# Minibinder variants against CutA

The target was the divalent-cation tolerance protein CutA from Alphaproteobacteria.

Target sequence: MTKALLAYTTISDGEEARKLAHLLLTERIIACANILPPHQAIYRDDEDIHEGFEVGLLLKLLPDQETSLRAAIAKYHPYDIPAFLVWDAQTTTQFHEFLKTSCG

Starting 90-residue minibinder: GPPPNPYRNRRDRLATPRFLALDREFFRLHWRMTANEATPALAERFREVYRQILEVLAANPKAEPEDAQFYTALFPYGIRRYARQLAEQQ

Co-folded model of the target and the binder:
């Protein structure tokens, strides 16, 4: 098993997710993006609890692309403070090779 | 409903009717360009919309370099996909 990075952010809708995913892919920052079905988001904002709908965006990349991804999210994500969560992952040799040829 | 973002949306500082219309048209055309659905007329329109977006952003004192980079990153890819479409139609 070889190392990969899984990243997660949320965004207002599928159209915005599509724009961001295409930018990240075009810049070779990520190898793959999964735009998830819309989901209910419930969150605290100061003293209030808010509800709304968002789309999740799962991103697959090499670990050494994390800094570039973090910068691109800060630069291009439409939210002022977007969610940005990352996990280390193990993957197959074949999928790792796909990541290597698609990123960087 | 609005996203869970209690703070400023970066689009707010750029939101004029002209910019919003150009942004919407840019992506409409970009999706056609990357889906092998382009015509010469559509490709020419895509180039013109791109030029006007850069012009509008350059004239806007609230614009940051990153605002234009979103479009300058995507535009060449759309054009390359159109060139590939033409080559594959031989």
């Amino acid at each position: 098993m070889t190392k990969a990075l899984l990243a997660y952010t949320t965004i207002s809708d599928g159209e915005e997710a599509r724009k961001l995913a295409h930018l990240l892919l075009t810049e070779r920052i990520i190898a793959c993006a999964n735009i998830l079905p819309p989901h209910q988001a419930i969150y605290r904002d100061d003293e209030d609890i808010h509800e709304g709908f968002e789309v999740g965006l799962l991103l697959k990349l090499l670990p050494d692309q994390e800094t570039s991804l973090r910068a691109a999210i800060a630069k291009y994500h439409p939210y002022d403070i977007p969610a940005f969560l990352v996990w280390d992952a193990q993957t197959t040799t074949q999928f790792h090779e796909f990541l290597k040829t698609s990123c960087g | 409903g609005p996203p869970p973002n209690p703070y400023r949306n970066r689009r707010d500082r750029l939101a004029t009717p002209r910019f919003l219309a150009l942004d919407r048209e840019f992506f409409r055309l970009h999706w056609r360009m990357t889906a092998n659905e382009a015509t010469p007329a559509l490709a020419e329109r895509f180039r013109e919309v791109y030029r006007q977006i850069l012009e509008v952003l350059a004239a806007n004192p609230k614009a940051e370099p990153e605002d234009a980079q979103f479009y300058t990153a995507l535009f060449p890819y759309g054009i390359r996909r159109y060139a590939r479409q033409l080559a594959e139609q031989q």

All structures and effects on binding described here were computational predictions, not measurements.

## 1. F27->Q

With F27->Q in place, the binder was predicted to fall far short of the starting design, which served as the first template. In the binder's helix 2, F27 had rested against target K19, whereas the variant could not be placed reliably. Polar glutamine was probably a poor substitute for a ring covering the hydrocarbon stem of that lysine.

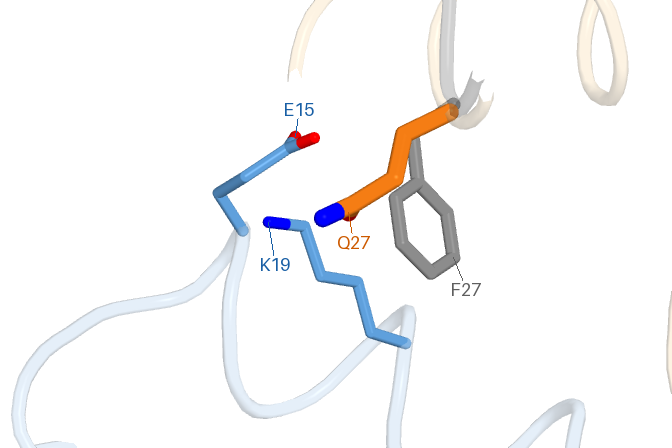
F27->Q overlaid on the template's pose, with the old side chain in gray, the new one in orange and target E15 and K19 in blue. Each close-up shows one of several predicted models, with close polar atoms joined by dashes; the text counts only contacts that most of the models share.

## 2. Y7->K, R8->Y, F27->Q

When Y7->K, R8->Y and F27->Q were introduced into the template, predicted binding declined sharply. In the binder's N-terminal loop, Y7 had lain against target I81 and R8 had grazed target D80. No dependable binding mode emerged. Because F27->Q had done comparable damage alone, the result said little about the loop changes.

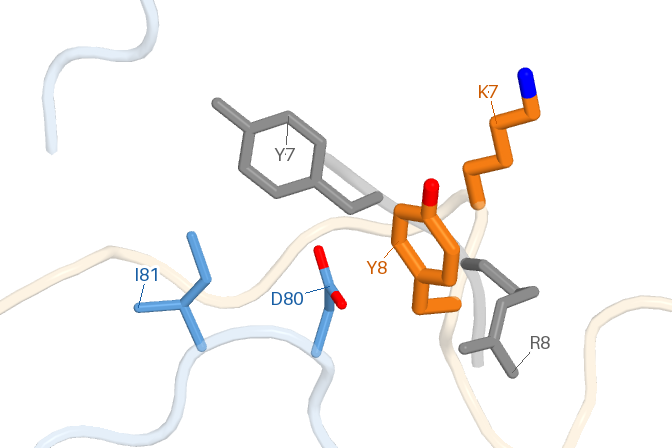
R8->Y and Y7->K with target D80 and I81.

## 3. R8->K, D23->E, W31->H

Introduced into the template, R8->K, D23->E and W31->H produced a large loss in modelled binding. On binder helix 2, D23 had formed a salt bridge with target K19, while W31 had covered target R18, K19 and H22 and hydrogen-bonded to target E15. The variant's placement was uncertain even though positions 8 and 23 kept their charges. The smaller ring or altered side-chain reach may have been responsible.

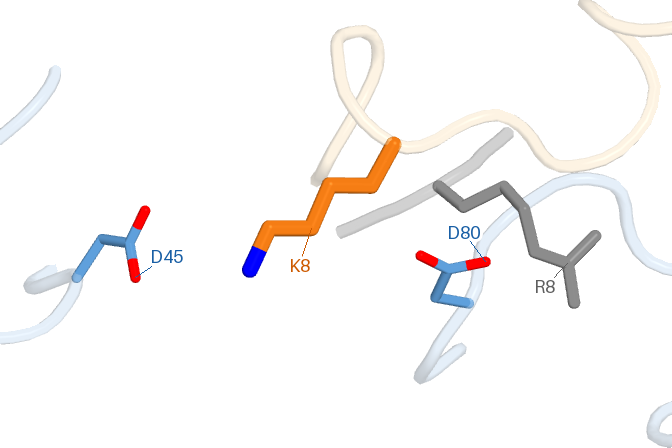
R8->K with target D45 and D80.

## 4. F27->Q, F70->Q, A73->M

The predicted effect of F27->Q, F70->Q and A73->M was much weaker binding. On binder helix 4, F70 had nestled among target K19, L23 and Y76, and A73 had met target E27. The variant had no well-defined position on the target. Making both phenylalanines polar plausibly stripped hydrophobic cover from target K19, although F27->Q alone could have accounted for the loss.

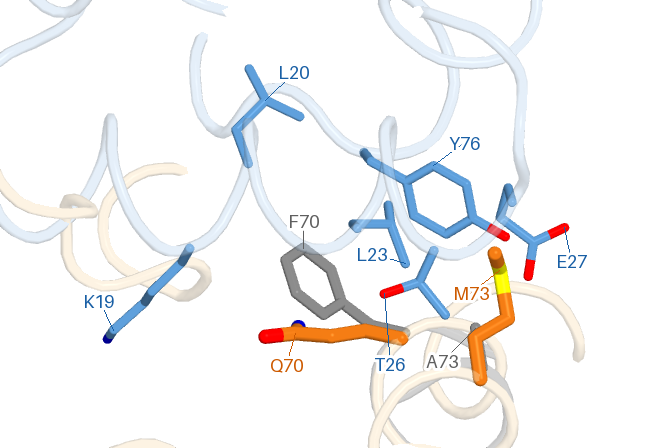
F70->Q and A73->M overlaid on the template's pose, near target K19, L23, E27 and Y76.

## 5. P3->F, R10->Q, Q69->W

Scoring of P3->F, R10->Q and Q69->W placed predicted binding far below the template's. Binder R10, in helix 1, had hydrogen-bonded to the backbone of target K75. Q69, in helix 4, had bonded to the same lysine and leaned on target Y76, while P3 in the loop had made only glancing contact. Lost hydrogen bonds or added bulk could have mattered, but there was no trustworthy complex to distinguish them.

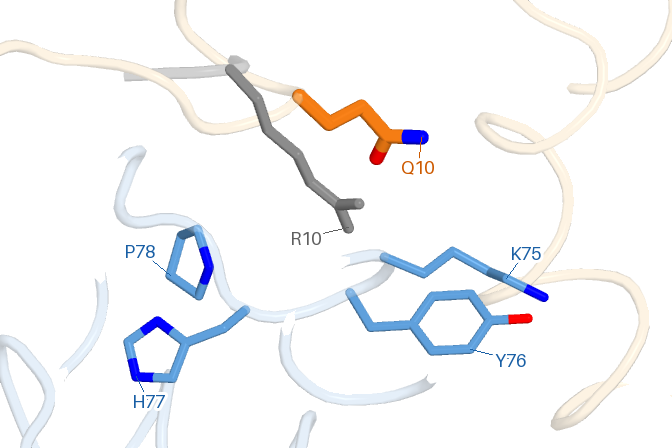
R10->Q overlaid on the template's pose, beside target K75, Y76, H77 and P78.

## 6. P3->V

The predicted interaction with the target benefited from P3->V. The binder's loop proline had skimmed target Y43, E54 and Y79, and valine only skimmed the tyrosines. Elsewhere, binder W31 lost its hydrogen bond to target E15. These contacts did not explain the gain. The variant became the template.

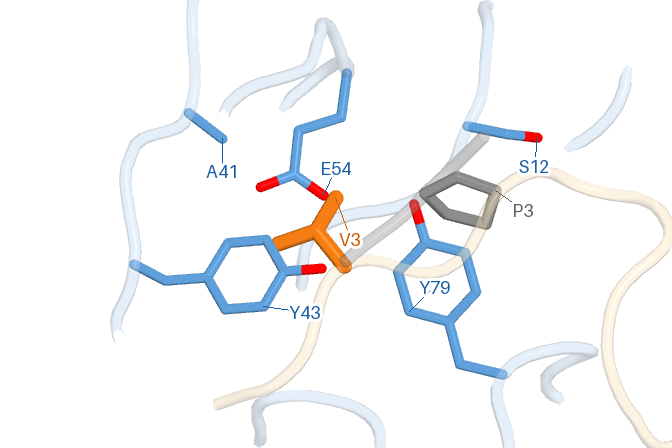
P3->V with target Y43, E54 and Y79.

## 7. P4->E, F27->Q, E66->M

With P4->E, F27->Q and E66->M in place, the binder was predicted to underperform the template badly. P4 in the loop had touched target Y79, and E66 in helix 4 had lain against target K75. As with the earlier variants carrying F27->Q, no convincing complex formed in the model, so the other changes could not be judged.

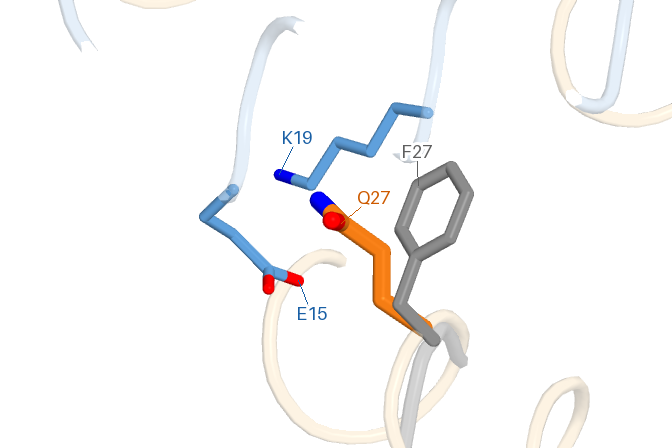
F27->Q overlaid on the template's pose, next to target E15 and K19.

## 8. R10->N

When R10->N was introduced into the template, computed binding declined. In this template, the binder's arginine had hydrogen-bonded to the backbone of target A74 and H77, where a helix gave way to a loop. Asparagine instead sat against target P78, with a hydrogen bond between their backbones. It was probably too short to reach the carbonyls at the helix end, and it lacked the positive charge that suits such sites.

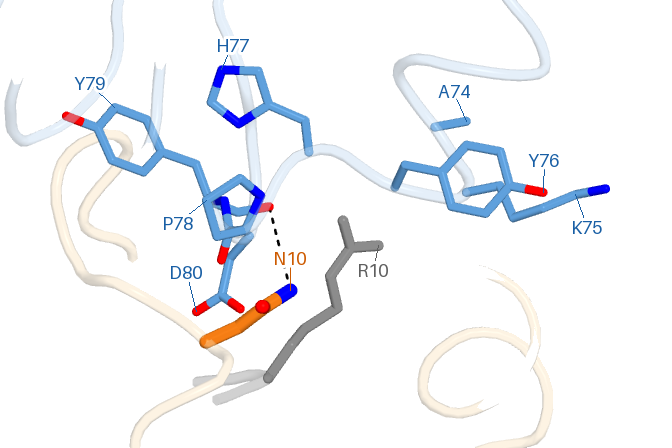
R10->N with the target segment from A74 to D80.

## 9. F27->A, Q69->S, F70->V

Introduced into the template, F27->A, Q69->S and F70->V produced a steep loss in predicted binding. Each change shortened a binder side chain that had reached the helical surface formed by target K19, L23, K75 and Y76. The variant could not be positioned with any certainty, perhaps because the smaller residues left that surface poorly covered.

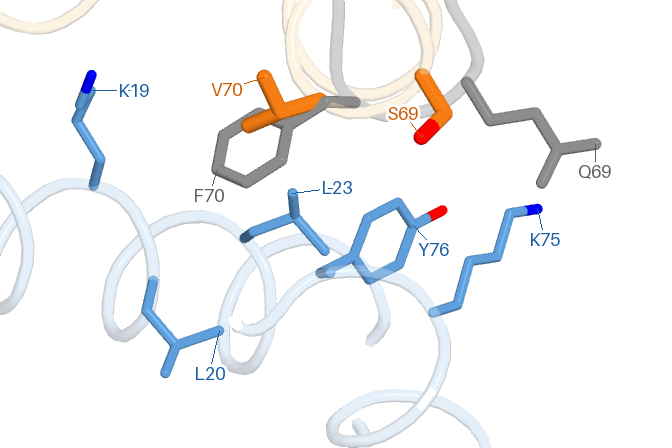
F70->V and Q69->S with target K19, L23, K75 and Y76.

## 10. W31->E, E66->N, L74->H

The expected effect of W31->E, E66->N and L74->H was far weaker binding. Binder E31 retained contact with target R18 but not K19 or H22, while N66 still met target K75. In helix 4, H74 kept leucine's contact with target L23, gave up target H22 and hydrogen-bonded to the backbone of target K19. Binder Y77 also parted from target T26. New contacts, including binder H30 against target H22, apparently did not make up for the lost hydrophobic packing.

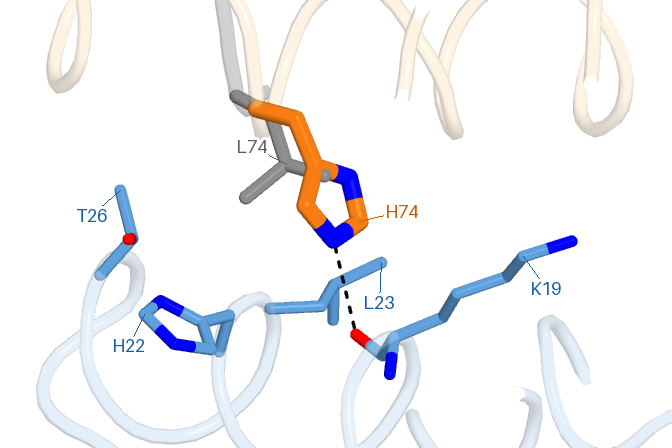
L74->H with target K19, H22, L23 and T26.

## 11. F27->W

Scoring of F27->W placed its predicted binding below the template's. Tryptophan lay against target K19 just as phenylalanine had, so the contacts offered no clear cause. Taken with F27->Q, the result suggested that this binder position favored a nonpolar ring of phenylalanine's size and shape.

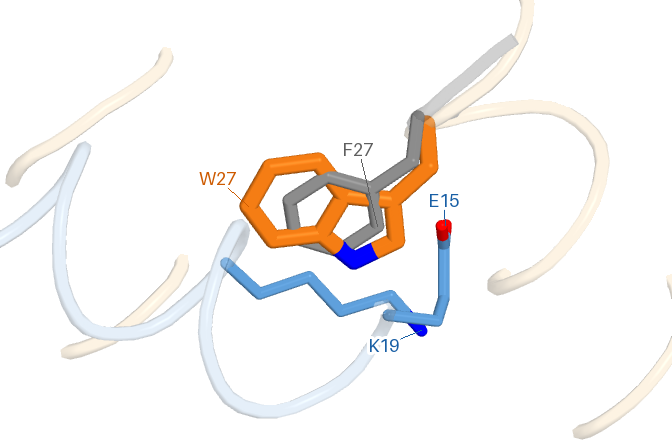
F27->W with target E15 and K19.

## 12. Y7->M, R10->K, E66->A

The modelled interaction benefited from Y7->M, R10->K and E66->A. Binder Y7 had held no consistent contact in this template, whereas M7 settled against target Y43, E54 and Y79. K10 preserved the hydrogen bonds to the backbone of target A74 and H77, added a backbone-to-backbone bond with target P78, and packed against target P78 and Y79. A66 still touched target K75, and binder W31 regained its bond to target E15.

Closer engagement around the target's loop may have supplied the gain, though no change was tested alone. All three were carried into the new template.

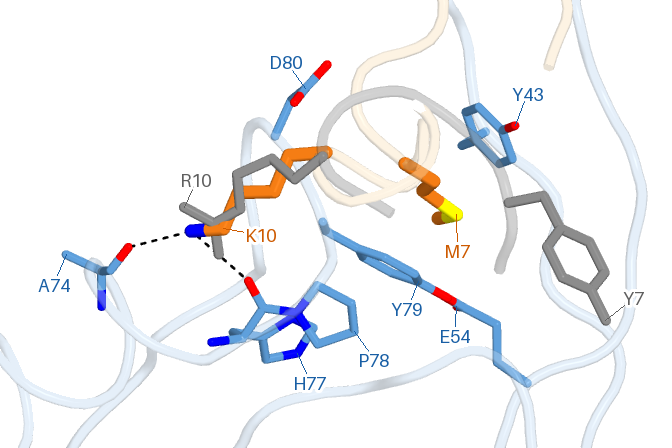
R10->K and Y7->M with target Y43, E54, A74, H77, P78 and Y79.

## 13. L20->R, W31->S, A73->I

With L20->R, W31->S and A73->I in place, the binder was predicted to underperform the template. Binder position 20 had no lasting target contact before or after. S31 merely brushed target R18, giving up tryptophan's broad coverage and hydrogen bond, although binder H30 picked up target H22. I73 extended alanine's contact with target E27 to target L23 and T26. The loss of tryptophan plausibly outweighed this extra packing.

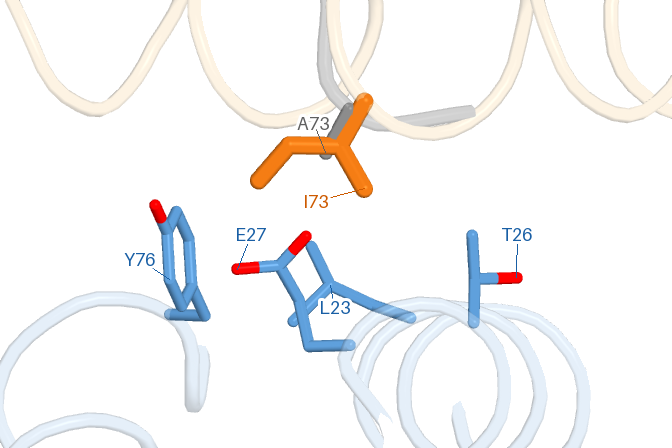
A73->I with target L23, T26, E27 and Y76.

## 14. N5->R, M7->Y, A73->I

When N5->R, M7->Y and A73->I were introduced into the template, predicted binding improved. In the binder's loop, R5 traded asparagine's hydrogen bond to target Y43 for contact with the oppositely charged target D45. The restored Y7 kept methionine's partners. I73 spread across target L23, T26, E27 and Y76, this time with binder W31 intact. Isoleucine may have filled space that alanine left open, but its share was not isolated. This variant became the template.

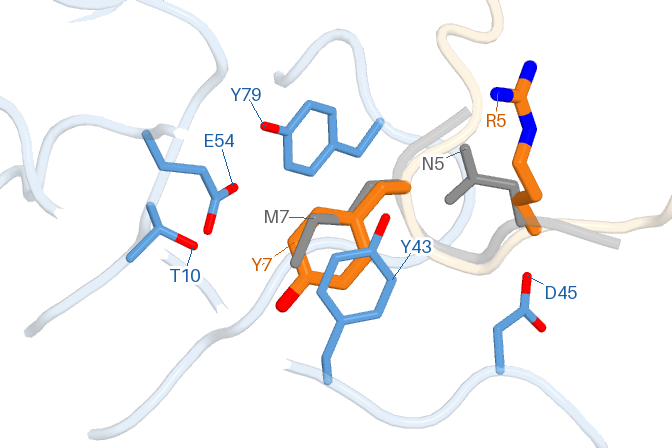
M7->Y and N5->R with target Y43, D45, E54 and Y79.

## 15. R5->V, D23->Q, F70->Q

Introduced into the template, R5->V, D23->Q and F70->Q produced a large loss in computed binding. The changes removed the positive charge beside target D45, the acid paired with target K19 and the ring set among target K19, L23 and Y76. No reliable arrangement of the chains was found, and any of these losses could have contributed.

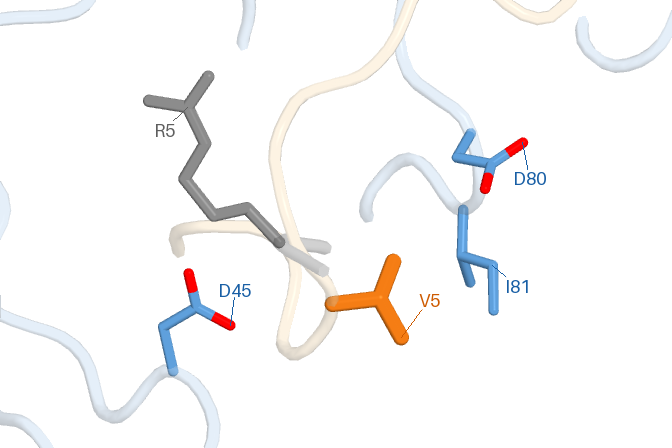
R5->V with target D45, D80 and I81.

## 16. W31->F, F70->Y, R81->K

The predicted effect of W31->F, F70->Y and R81->K was weaker binding. Both new rings kept their predecessors' packing partners, and binder Y70 added hydrogen bonds to the backbone of target K19 and L20. Binder position 81 stayed out of steady contact, while R5 left target D45. Burying a hydroxyl may have cost more than its bonds returned, or the smaller ring at position 31 may have covered less surface.

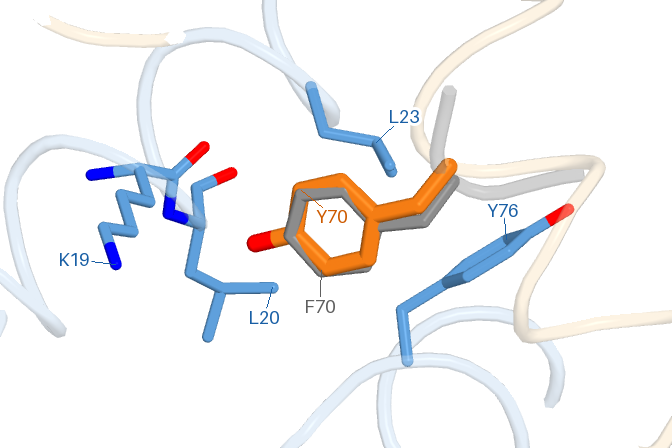
F70->Y with target K19, L20, L23 and Y76.

## 17. F70->K

Scoring of F70->K placed its predicted binding far below the template's. Lysine still reached target L23 and Y76 but lost target K19. Binder L74 shifted from target H22 to T26, and binder W31 came against target E15. This single change showed how much position 70 mattered, probably because a positive charge was ill suited to a hydrophobic patch beside a target lysine.

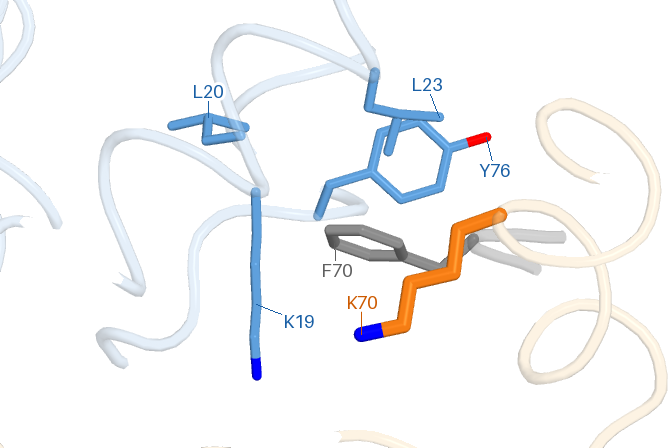
F70->K with target K19, L20, L23 and Y76.

## 18. R5->Q, R8->L, A66->M

The modelled interaction suffered with R5->Q, R8->L and A66->M. In the template, binder R8 had held target D80 through packing, a salt bridge and a backbone hydrogen bond, whereas leucine only grazed that loop. Q5 lost target D45, and M66 remained against target K75. Binder Y7 also let go of target Y43 and E54, and binder K10 of target Y79. Removing the arginines from this acidic region probably loosened the binder's loop.

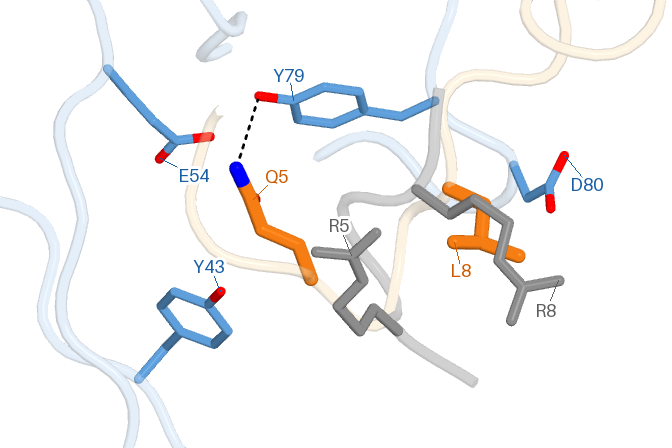
R5->Q and R8->L with the template overlaid on the variant's pose, near target Y43, E54, Y79 and D80.

## Final design and target preferences

Variant 14 was the best overall, with predicted binding far better than that of the starting design and a confidently modelled interface. It differed from the start by P3->V, N5->R, R10->K, E66->A and A73->I.

Final sequence: GPVPRPYRNKRDRLATPRFLALDREFFRLHWRMTANEATPALAERFREVYRQILEVLAANPKAEPADAQFYTILFPYGIRRYARQLAEQQ

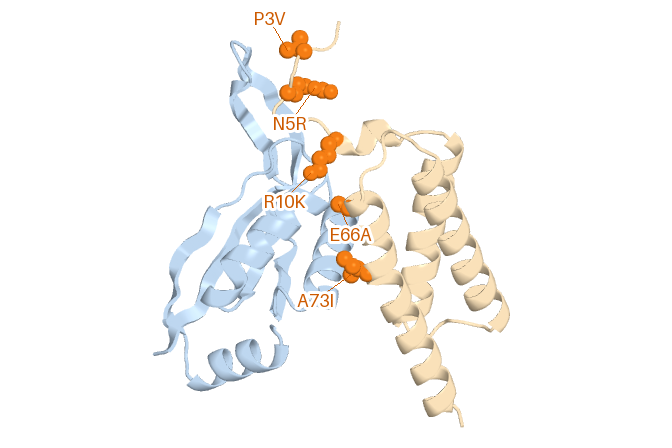
The whole final complex, with the target in pale blue, the binder in pale orange and the side chains that differ from the start as orange spheres.

The predictions favored hydrophobic cover over the target helix running through R18 to E27, together with nearby target Y76. The clearest evidence supported phenylalanine at binder positions 27 and 70, both against target K19. Combined changes also pointed to tryptophan at 31 and aliphatic side chains at 73 and 74. Around this core, the best design kept D23 paired with target K19, Q69 bonded to target Y76 and Y77 against target T26, while alanine sufficed at 66.

At a second patch, the predictions favored a long, positive side chain at binder position 10 that could reach the backbone of target A74 and H77. Less directly, they supported arginines at 5 and 8 facing target D45 and D80, and tyrosine or methionine at 7 against target Y43, E54 and Y79. Valine was preferred to proline at 3, for no evident structural reason.

The predictions disfavored polar, charged or small replacements in the hydrophobic core, a larger ring at 27, a short neutral residue at 10 and removal of the loop arginines. Variants that added hydrogen bonds within the core still fared worse, suggesting that close nonpolar fit mattered more there.